Q: The target is the S23 ribosomal protein from Prevotellaceae: MNSMKAPIFSFEKLKVWQKARSFHREVFRLTTSFPYEQNYALIPQIRRAALSVPSNISEGAGRLGSKEFVHFISIAYGSLMETMNQLILADDMGYVPEEMMVKLRLDVAEIARMLTALKKKVECGANKGDLMDF
The starting minibinder is: PSPEEIQRDFSELALRMRREGITDYEERRRLFSEFFDKHGIKDERLLLAYAEAMNRARGLSDDMFRAFIQFMYDRLMRKIERQRRQ

Predicted complex (target, then binder):
Amino acid sequence: MNSMKAPIFSFEKLKVWQKARSFHREVFRLTTSFPYEQNYALIPQIRRAALSVPSNISEGAGRLGSKEFVHFISIAYGSLMETMNQLILADDMGYVPEEMMVKLRLDVAEIARMLTALKKKVECGANKGDLMDF
Amino acid sequence: PSPEEIQRDFSELALRMRREGITDYEERRRLFSEFFDKHGIKDERLLLAYAEAMNRARGLSDDMFRAFIQFMYDRLMRKIERQRRQ
């Protein structure tokens, strides 16, 4: 089975969504190695925040109005920052491998820049077709 | 090796890679391997992550690049301290 099939929905074409999807998978994998005691504390919180990033991008992309899209991009940005904060806290506890923290900070910075650029493009009246094709 | 020497060598490597646009995978890996070997840092996963992170960091603004390089240095020193305690 070829996982490289063409996107079915327009939000799947957004590079920021593709990046957020990969980021969520990495965070989920990372948290499986956290101490068992965190199953009722840090683990579900980080996973919820990381999931919200691609979820809000996709929901915003499905809305008909530009203001609604901008709103969901802003929520995705907030969820990204919440995830970064929780990663820092997990790192303070020694739960995050050094190499993973270096990579994850860059991933967050990249997604943040992409969300900011997308928000500005939508605010400036970008054609919906142009956004849905990226 | 002293923290000051490690910081100087790391900063010089970071500036060189950014200025010269070093993107070749094997060259990046070799440069970081030499740096890690010089300073007694034993961690292949960290080596590869740093080589890739430095390449990705080239696209950051000057202020963000300096901040990220400092972050990488701080983590490197944490790794060295852990190895010395083991």

A: Every structure and outcome here comes from computed predictions of the interface, with no affinity measured.

Q: Is the binder variant F68M+R75D+R82K worse at binding than the starting design?

A: Yes, it's predicted to be far worse. The binder's Phe68 originally rests against target Leu106, while Arg75 forms salt bridges with target Asp91 and Glu98, and Arg82 with Glu98. Asp75 would plausibly repel those acids, but the variant has no reliable modelled pose to show it.

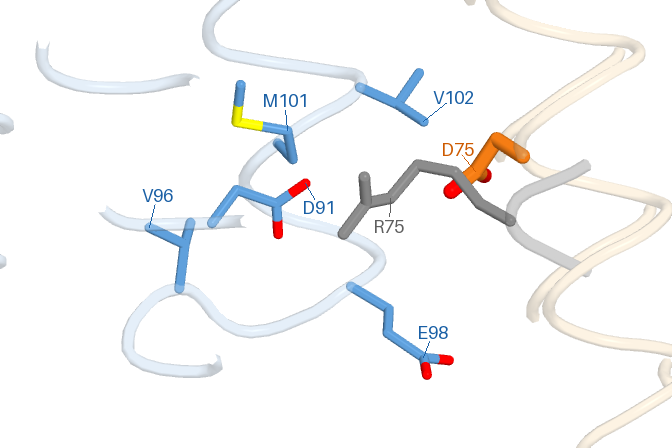
R75D near target Asp91 and Glu98, with the old side chain gray, the new one orange and target residues blue. Each close-up shows one of several predicted models, with close polar atoms joined by dashes; the discussion ignores those that don't recur across predictions.

Q: Is R56V+F71V+R78Y an upgrade for binding?

A: No, it's a large predicted downgrade, with no dependable pose. The likely costs are Arg56's salt bridges to target Asp107 and Glu110, Arg78's to target Asp91, and Phe71's packing against target Met101, Val102 and Arg105.

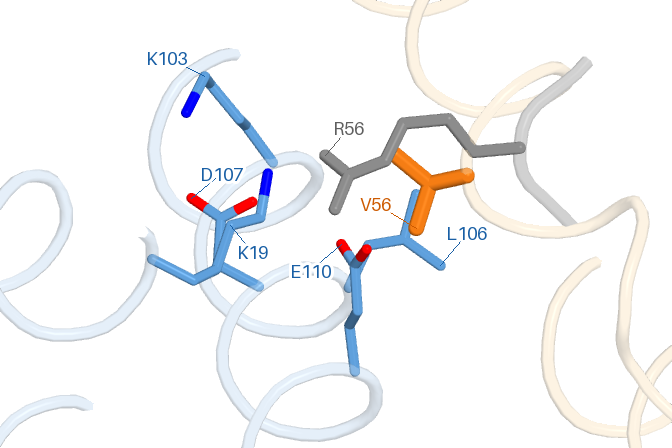
R56V, overlaid on the earlier design's pose, near target Leu106, Asp107 and Glu110.

Q: What's the effect of A49V+R75A+R78L on binding?

A: Negative, and strongly so in the prediction. Valine adds bulk where Ala49 meets target Glu99, and nonpolar side chains replace both arginines facing target Asp91. That may leave the acid without a polar partner, though the new contacts are uncertain.

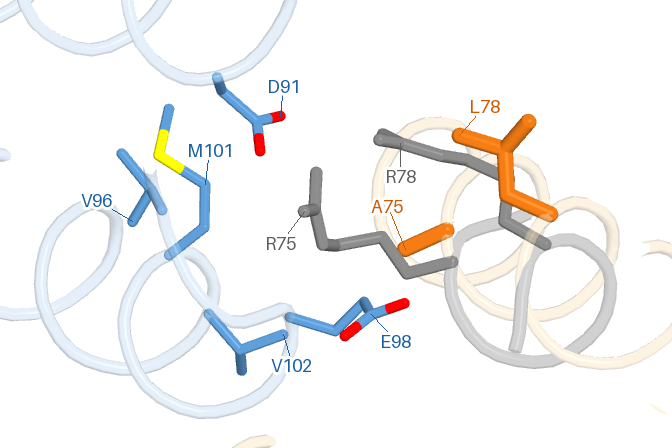
R75A and R78L near target Asp91, Glu98 and Met101.

Q: Would Y50I+F68W bind the target any differently?

A: Yes, it's expected to bind more weakly. Tyr50 lies against target Val102, which Ile50 only grazes. Trp68 keeps target Leu106 and adds Arg105, while other binder residues gain packing against target Val102 and lose some against Glu98 and Glu99. The larger ring may shift the fit, but neither mutation is tested alone.

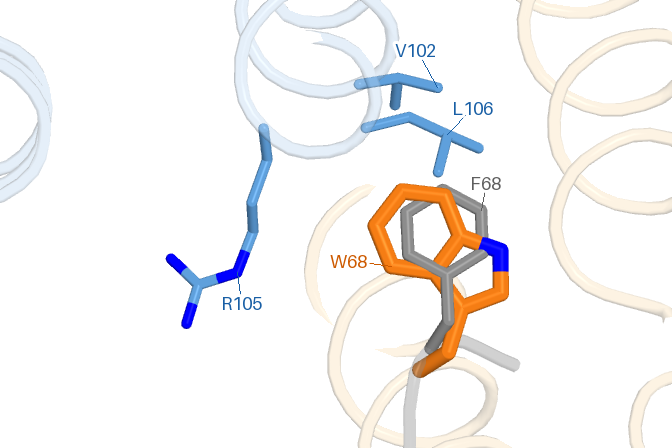
F68W beside target Val102, Arg105 and Leu106.

Q: Is Y50H+R75K+R78P worse at binding than the best design so far?

A: Yes, far worse by prediction, and it can't be placed reliably on the target. Lys75 keeps its charge, but histidine offers target Val102 a smaller, more polar ring. Pro78 gives up the salt bridge to target Asp91 and may distort the binder's fourth helix.

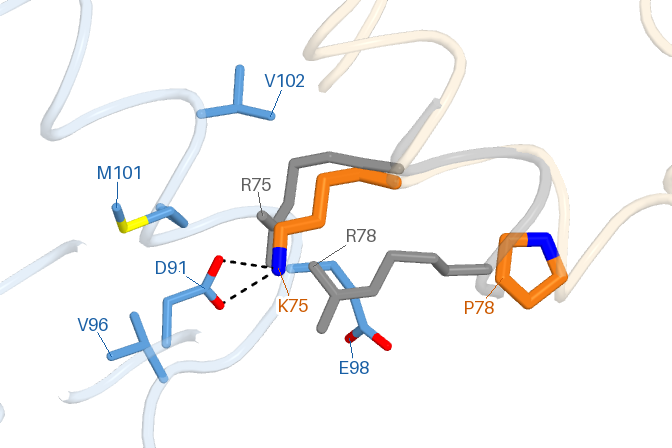
R75K and R78P near target Asp91, Glu98 and Met101.

Q: Is Y50F+R56V+Y73S an upgrade?

A: No, it's a steep computed downgrade. Phe50 still meets target Val102, and binder position 73 has no lasting target contact before or after. Val56 touches target Leu106 and Glu110 but loses arginine's salt bridges to Asp107 and Glu110. That loss seems the likeliest cause, even though valine also removes a like charge near target Lys19 and Lys103.

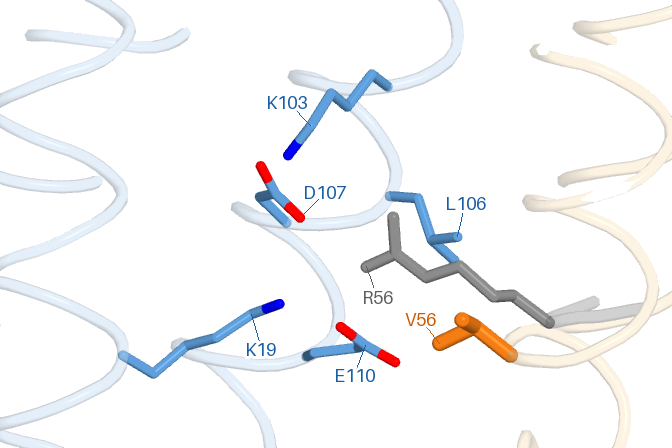
R56V among target Lys19, Lys103, Leu106, Asp107 and Glu110.

Q: What does L15Y+F68L+F71Y do to binding?

A: Neutral is the prediction, so the starting design stays. Leu68 only brushes target Leu106, while Tyr71 gives up target Met101 and gains a hydrogen bond to Arg105. Binder Arg45 gains a salt bridge to target Glu99, Tyr50 loses target Val102, and position 15 stays off the interface. The gains and losses may cancel.

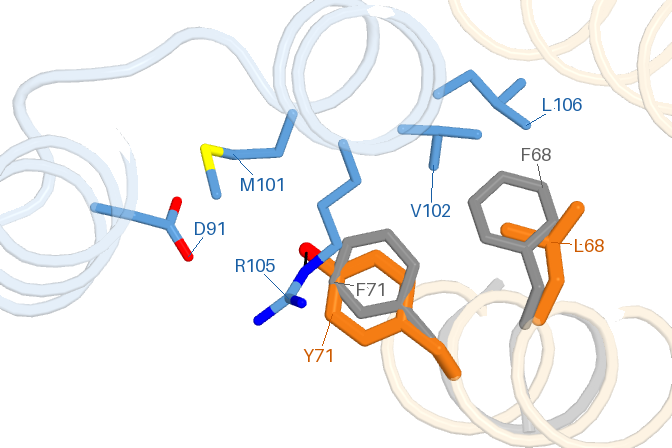
F71Y and F68L near target Met101, Arg105 and Leu106.

Q: Would Y50W+A53M+R78H change how the binder holds the target?

A: Yes, the modelled hold is much weaker, with no trustworthy pose. Tyr50 already contacts target Val102, and Ala53 lies just within reach of Val102 and Leu106, so larger residues could crowd that surface. Histidine, shorter and mostly uncharged, probably can't replace Arg78 opposite target Asp91.

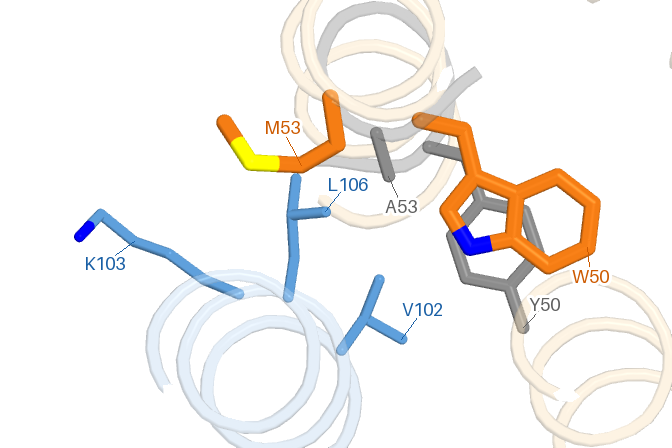
A53M and Y50W near target Val102, Lys103 and Leu106.

Q: Is L60W+I80V worse at binding than the best design so far?

A: No, it's predicted to be better, and both mutations carry forward. Leu60, in a binder loop, only skims target Leu106 and Arg113, whereas Trp60 settles against Leu106 and Ala109. Its broad ring probably covers nonpolar surface that leucine hardly reaches. Binder position 80 makes no steady target contact either way.

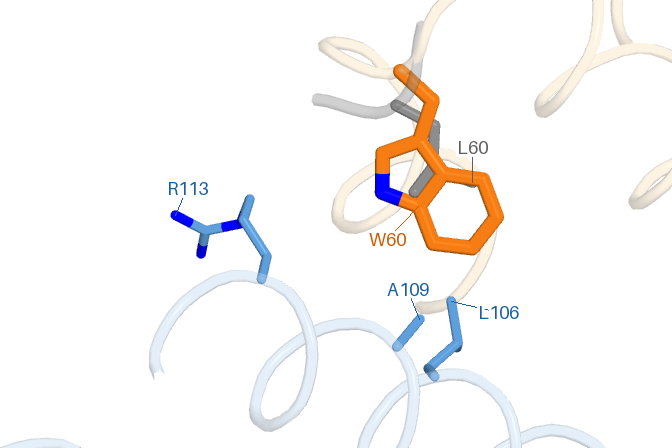
L60W beside target Leu106, Ala109 and Arg113.

Q: Is F68Y+F71V+R78N an upgrade over that design?

A: No, it's a major predicted downgrade, and its placement is uncertain. Tyr68 brings a hydroxyl toward target Leu106, Val71 removes the ring lying across target Met101, Val102 and Arg105, and Asn78 can't keep the salt bridges Arg78 now makes with target Asp91 and Glu98. Any of these could contribute.

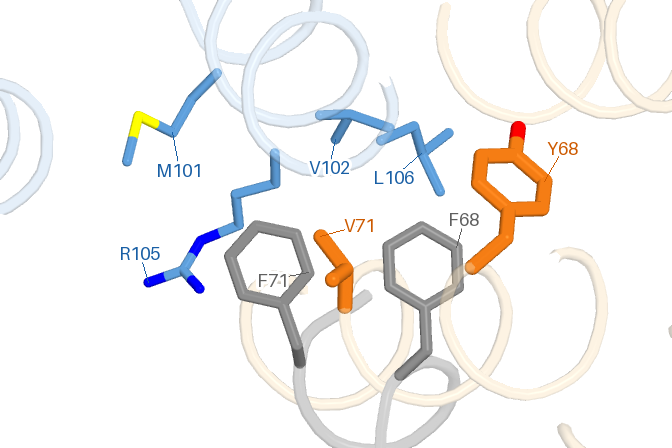
F71V and F68Y near target Met101, Val102, Arg105 and Leu106.

Q: What's the effect of R45A+W60L+R78M?

A: Negative, by a wide computed margin. Ala45 still touches target Glu99, but returning to Leu60 loosens the packing against target Leu106 and Ala109. Met78 loses the salt bridges to target Asp91 and Glu98, and binder Arg75 also loses its bridge to Glu98. Both ends of the interface appear to suffer.

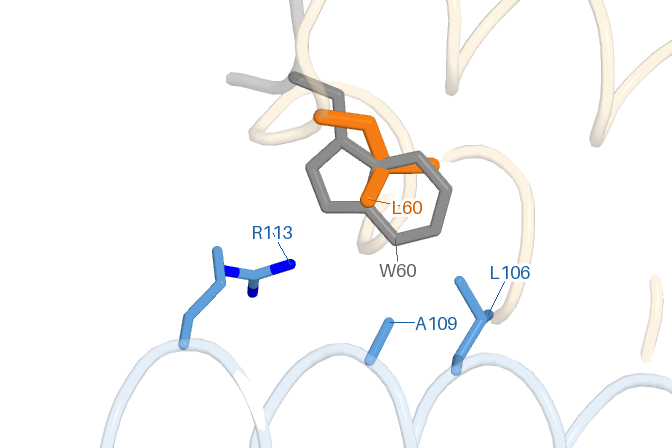
W60L beside target Leu106, Ala109 and Arg113.

Q: Would R75K+R82E bind any differently from the best design so far?

A: No, essentially no differently in the prediction, and it isn't kept. Lys75 preserves the salt bridges to target Asp91 and Glu98. Glu82 loses Arg82's contact with target Glu98, which suggests that bridge is dispensable here.

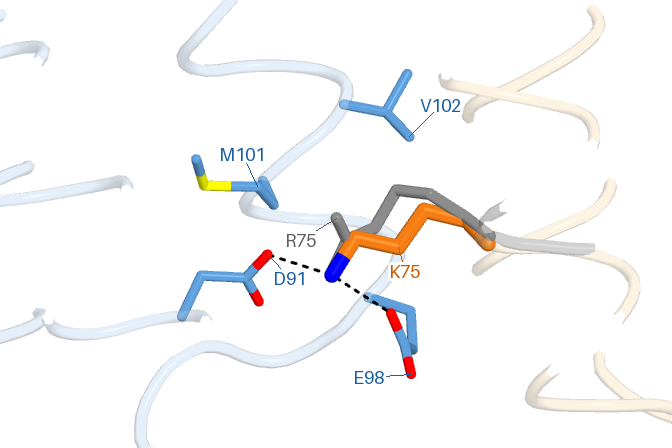
R75K near target Asp91, Glu98 and Met101.

Q: Is R29K+R45K+M64E worse at binding?

A: No, its predicted binding is better, and all three mutations are kept. Met64 has no steady target contact, whereas Glu64 forms a salt bridge with target Arg113. Lys45 meets target Glu99 as arginine does, and binder position 29 stays off the interface. The new charge pair is the likeliest reason, though binder Phe68, Arg75 and Arg78 also gain packing.

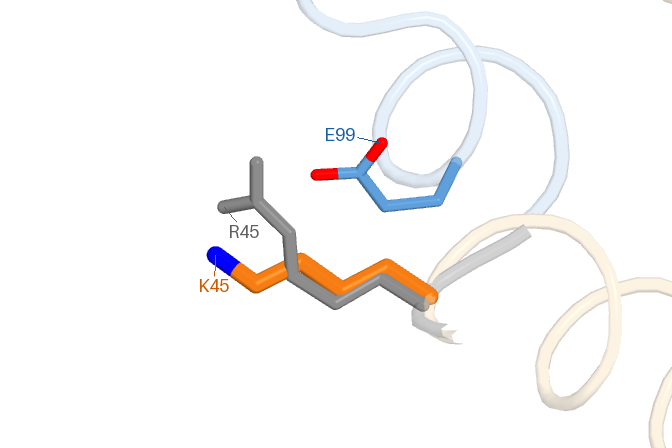
R45K beside target Glu99.

Q: Is F68D+R75Y+R78T an upgrade over the best design so far?

A: No, it's a severe modelled downgrade, without a credible pose. Asp68 puts a charge where phenylalanine lies against target Arg105 and Leu106, and the other mutations remove two arginines paired with target Asp91 and Glu98. Both nonpolar packing and charge pairing probably suffer.

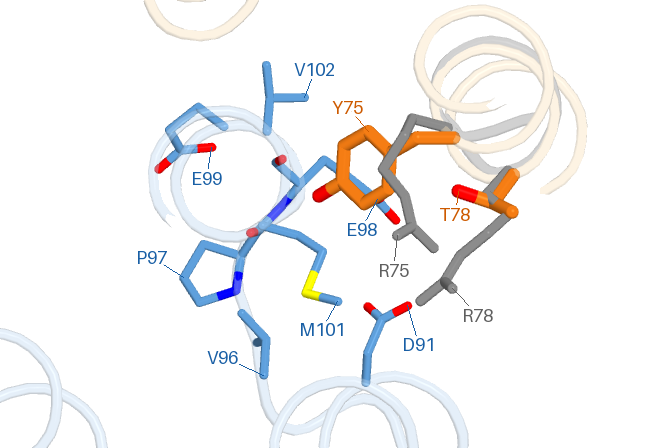
R75Y and R78T, overlaid on the earlier design's pose, near target Asp91, Glu98 and Met101.

Q: What's the effect of A57M+F68M+R75Q?

A: Positive, as predicted, and all three carry forward. Flexible Met68 keeps Phe68's contacts with target Arg105 and Leu106 and adds Val102, while Met57 just reaches Leu106. Gln75 trades salt bridges to target Asp91 and Glu98 for packing against Glu98 and a hydrogen bond to its backbone. Binder Arg78 also loses its bridge to Glu98. A closer fit may outweigh the lost charge pairs, but no single mutation can be credited.

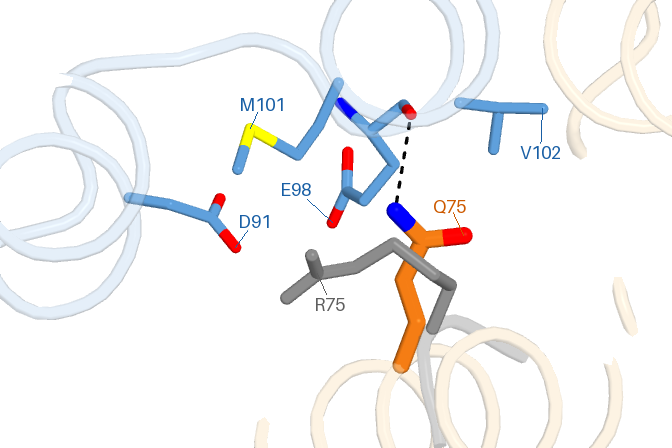
R75Q near target Asp91, Glu98, Met101 and Val102.

Q: Would A49H+A53Y+R78H bind any differently?

A: Yes, far more weakly by prediction, with no convincing pose. Ala49 sits against target Glu99 and Val102, and Ala53 lightly touches Val102 and Leu106, so rings may not fit at either position. Arg78 only grazes target Asp91 in the best design so far, so its contacts explain little.

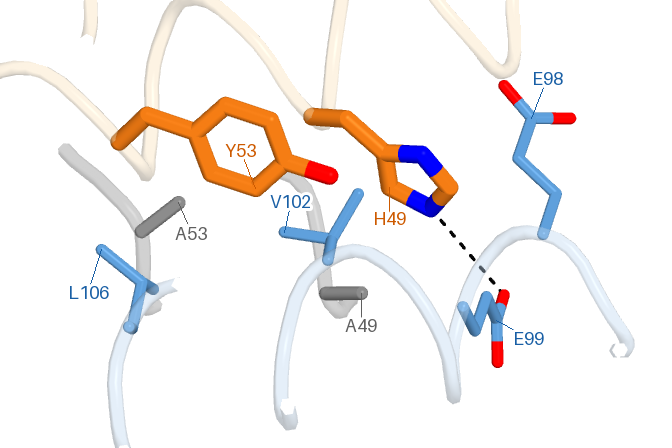
A53Y and A49H near target Glu99, Val102 and Leu106.

Q: Which design is best overall?

A: The one carrying R29K+R45K+A57M+L60W+M64E+F68M+R75Q+I80V. It's predicted to bind far better than the start, with a confidently modelled interface.
Its sequence is: PSPEEIQRDFSELALRMRREGITDYEERKRLFSEFFDKHGIKDEKLLLAYAEAMNRMRGWSDDEFRAMIQFMYDQLMRKVERQRRQ

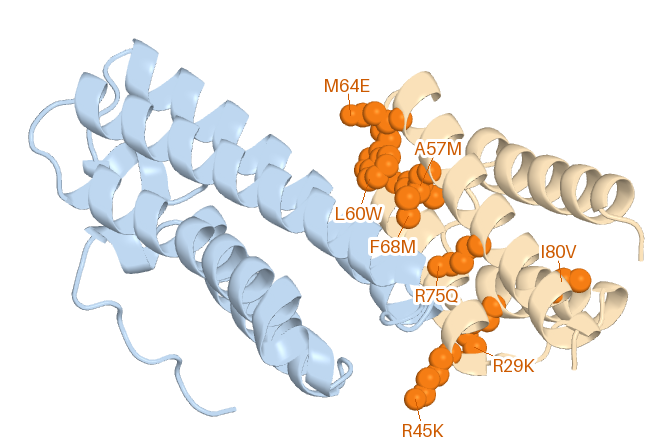
The whole final complex, with the target pale blue, the binder pale orange and side chains that differ from the start as orange spheres.

Q: What does this target want from a binder?

A: The predictions favor nonpolar cover over target Met101, Val102, Leu106 and Ala109, supplied by binder Tyr50, Trp60, Met68 and Phe71, with small alanines at 49 and 53. Around that patch they favor polar partners: Arg56 for target Asp107 and Glu110, Glu64 for target Arg113, and a hydrogen-bond donor at 75 for target Glu98. Glutamine, arginine and lysine each serve there in some design.

They disfavor variants with valine at binder position 56 or 71, aspartate at 68 or 75, or added bulk at 49 or 53. Every variant replacing binder Arg78 also fares far worse, so keeping it is prudent, although its faint final contact doesn't explain why. Because the mutations always come in groups, each of these preferences is an inference.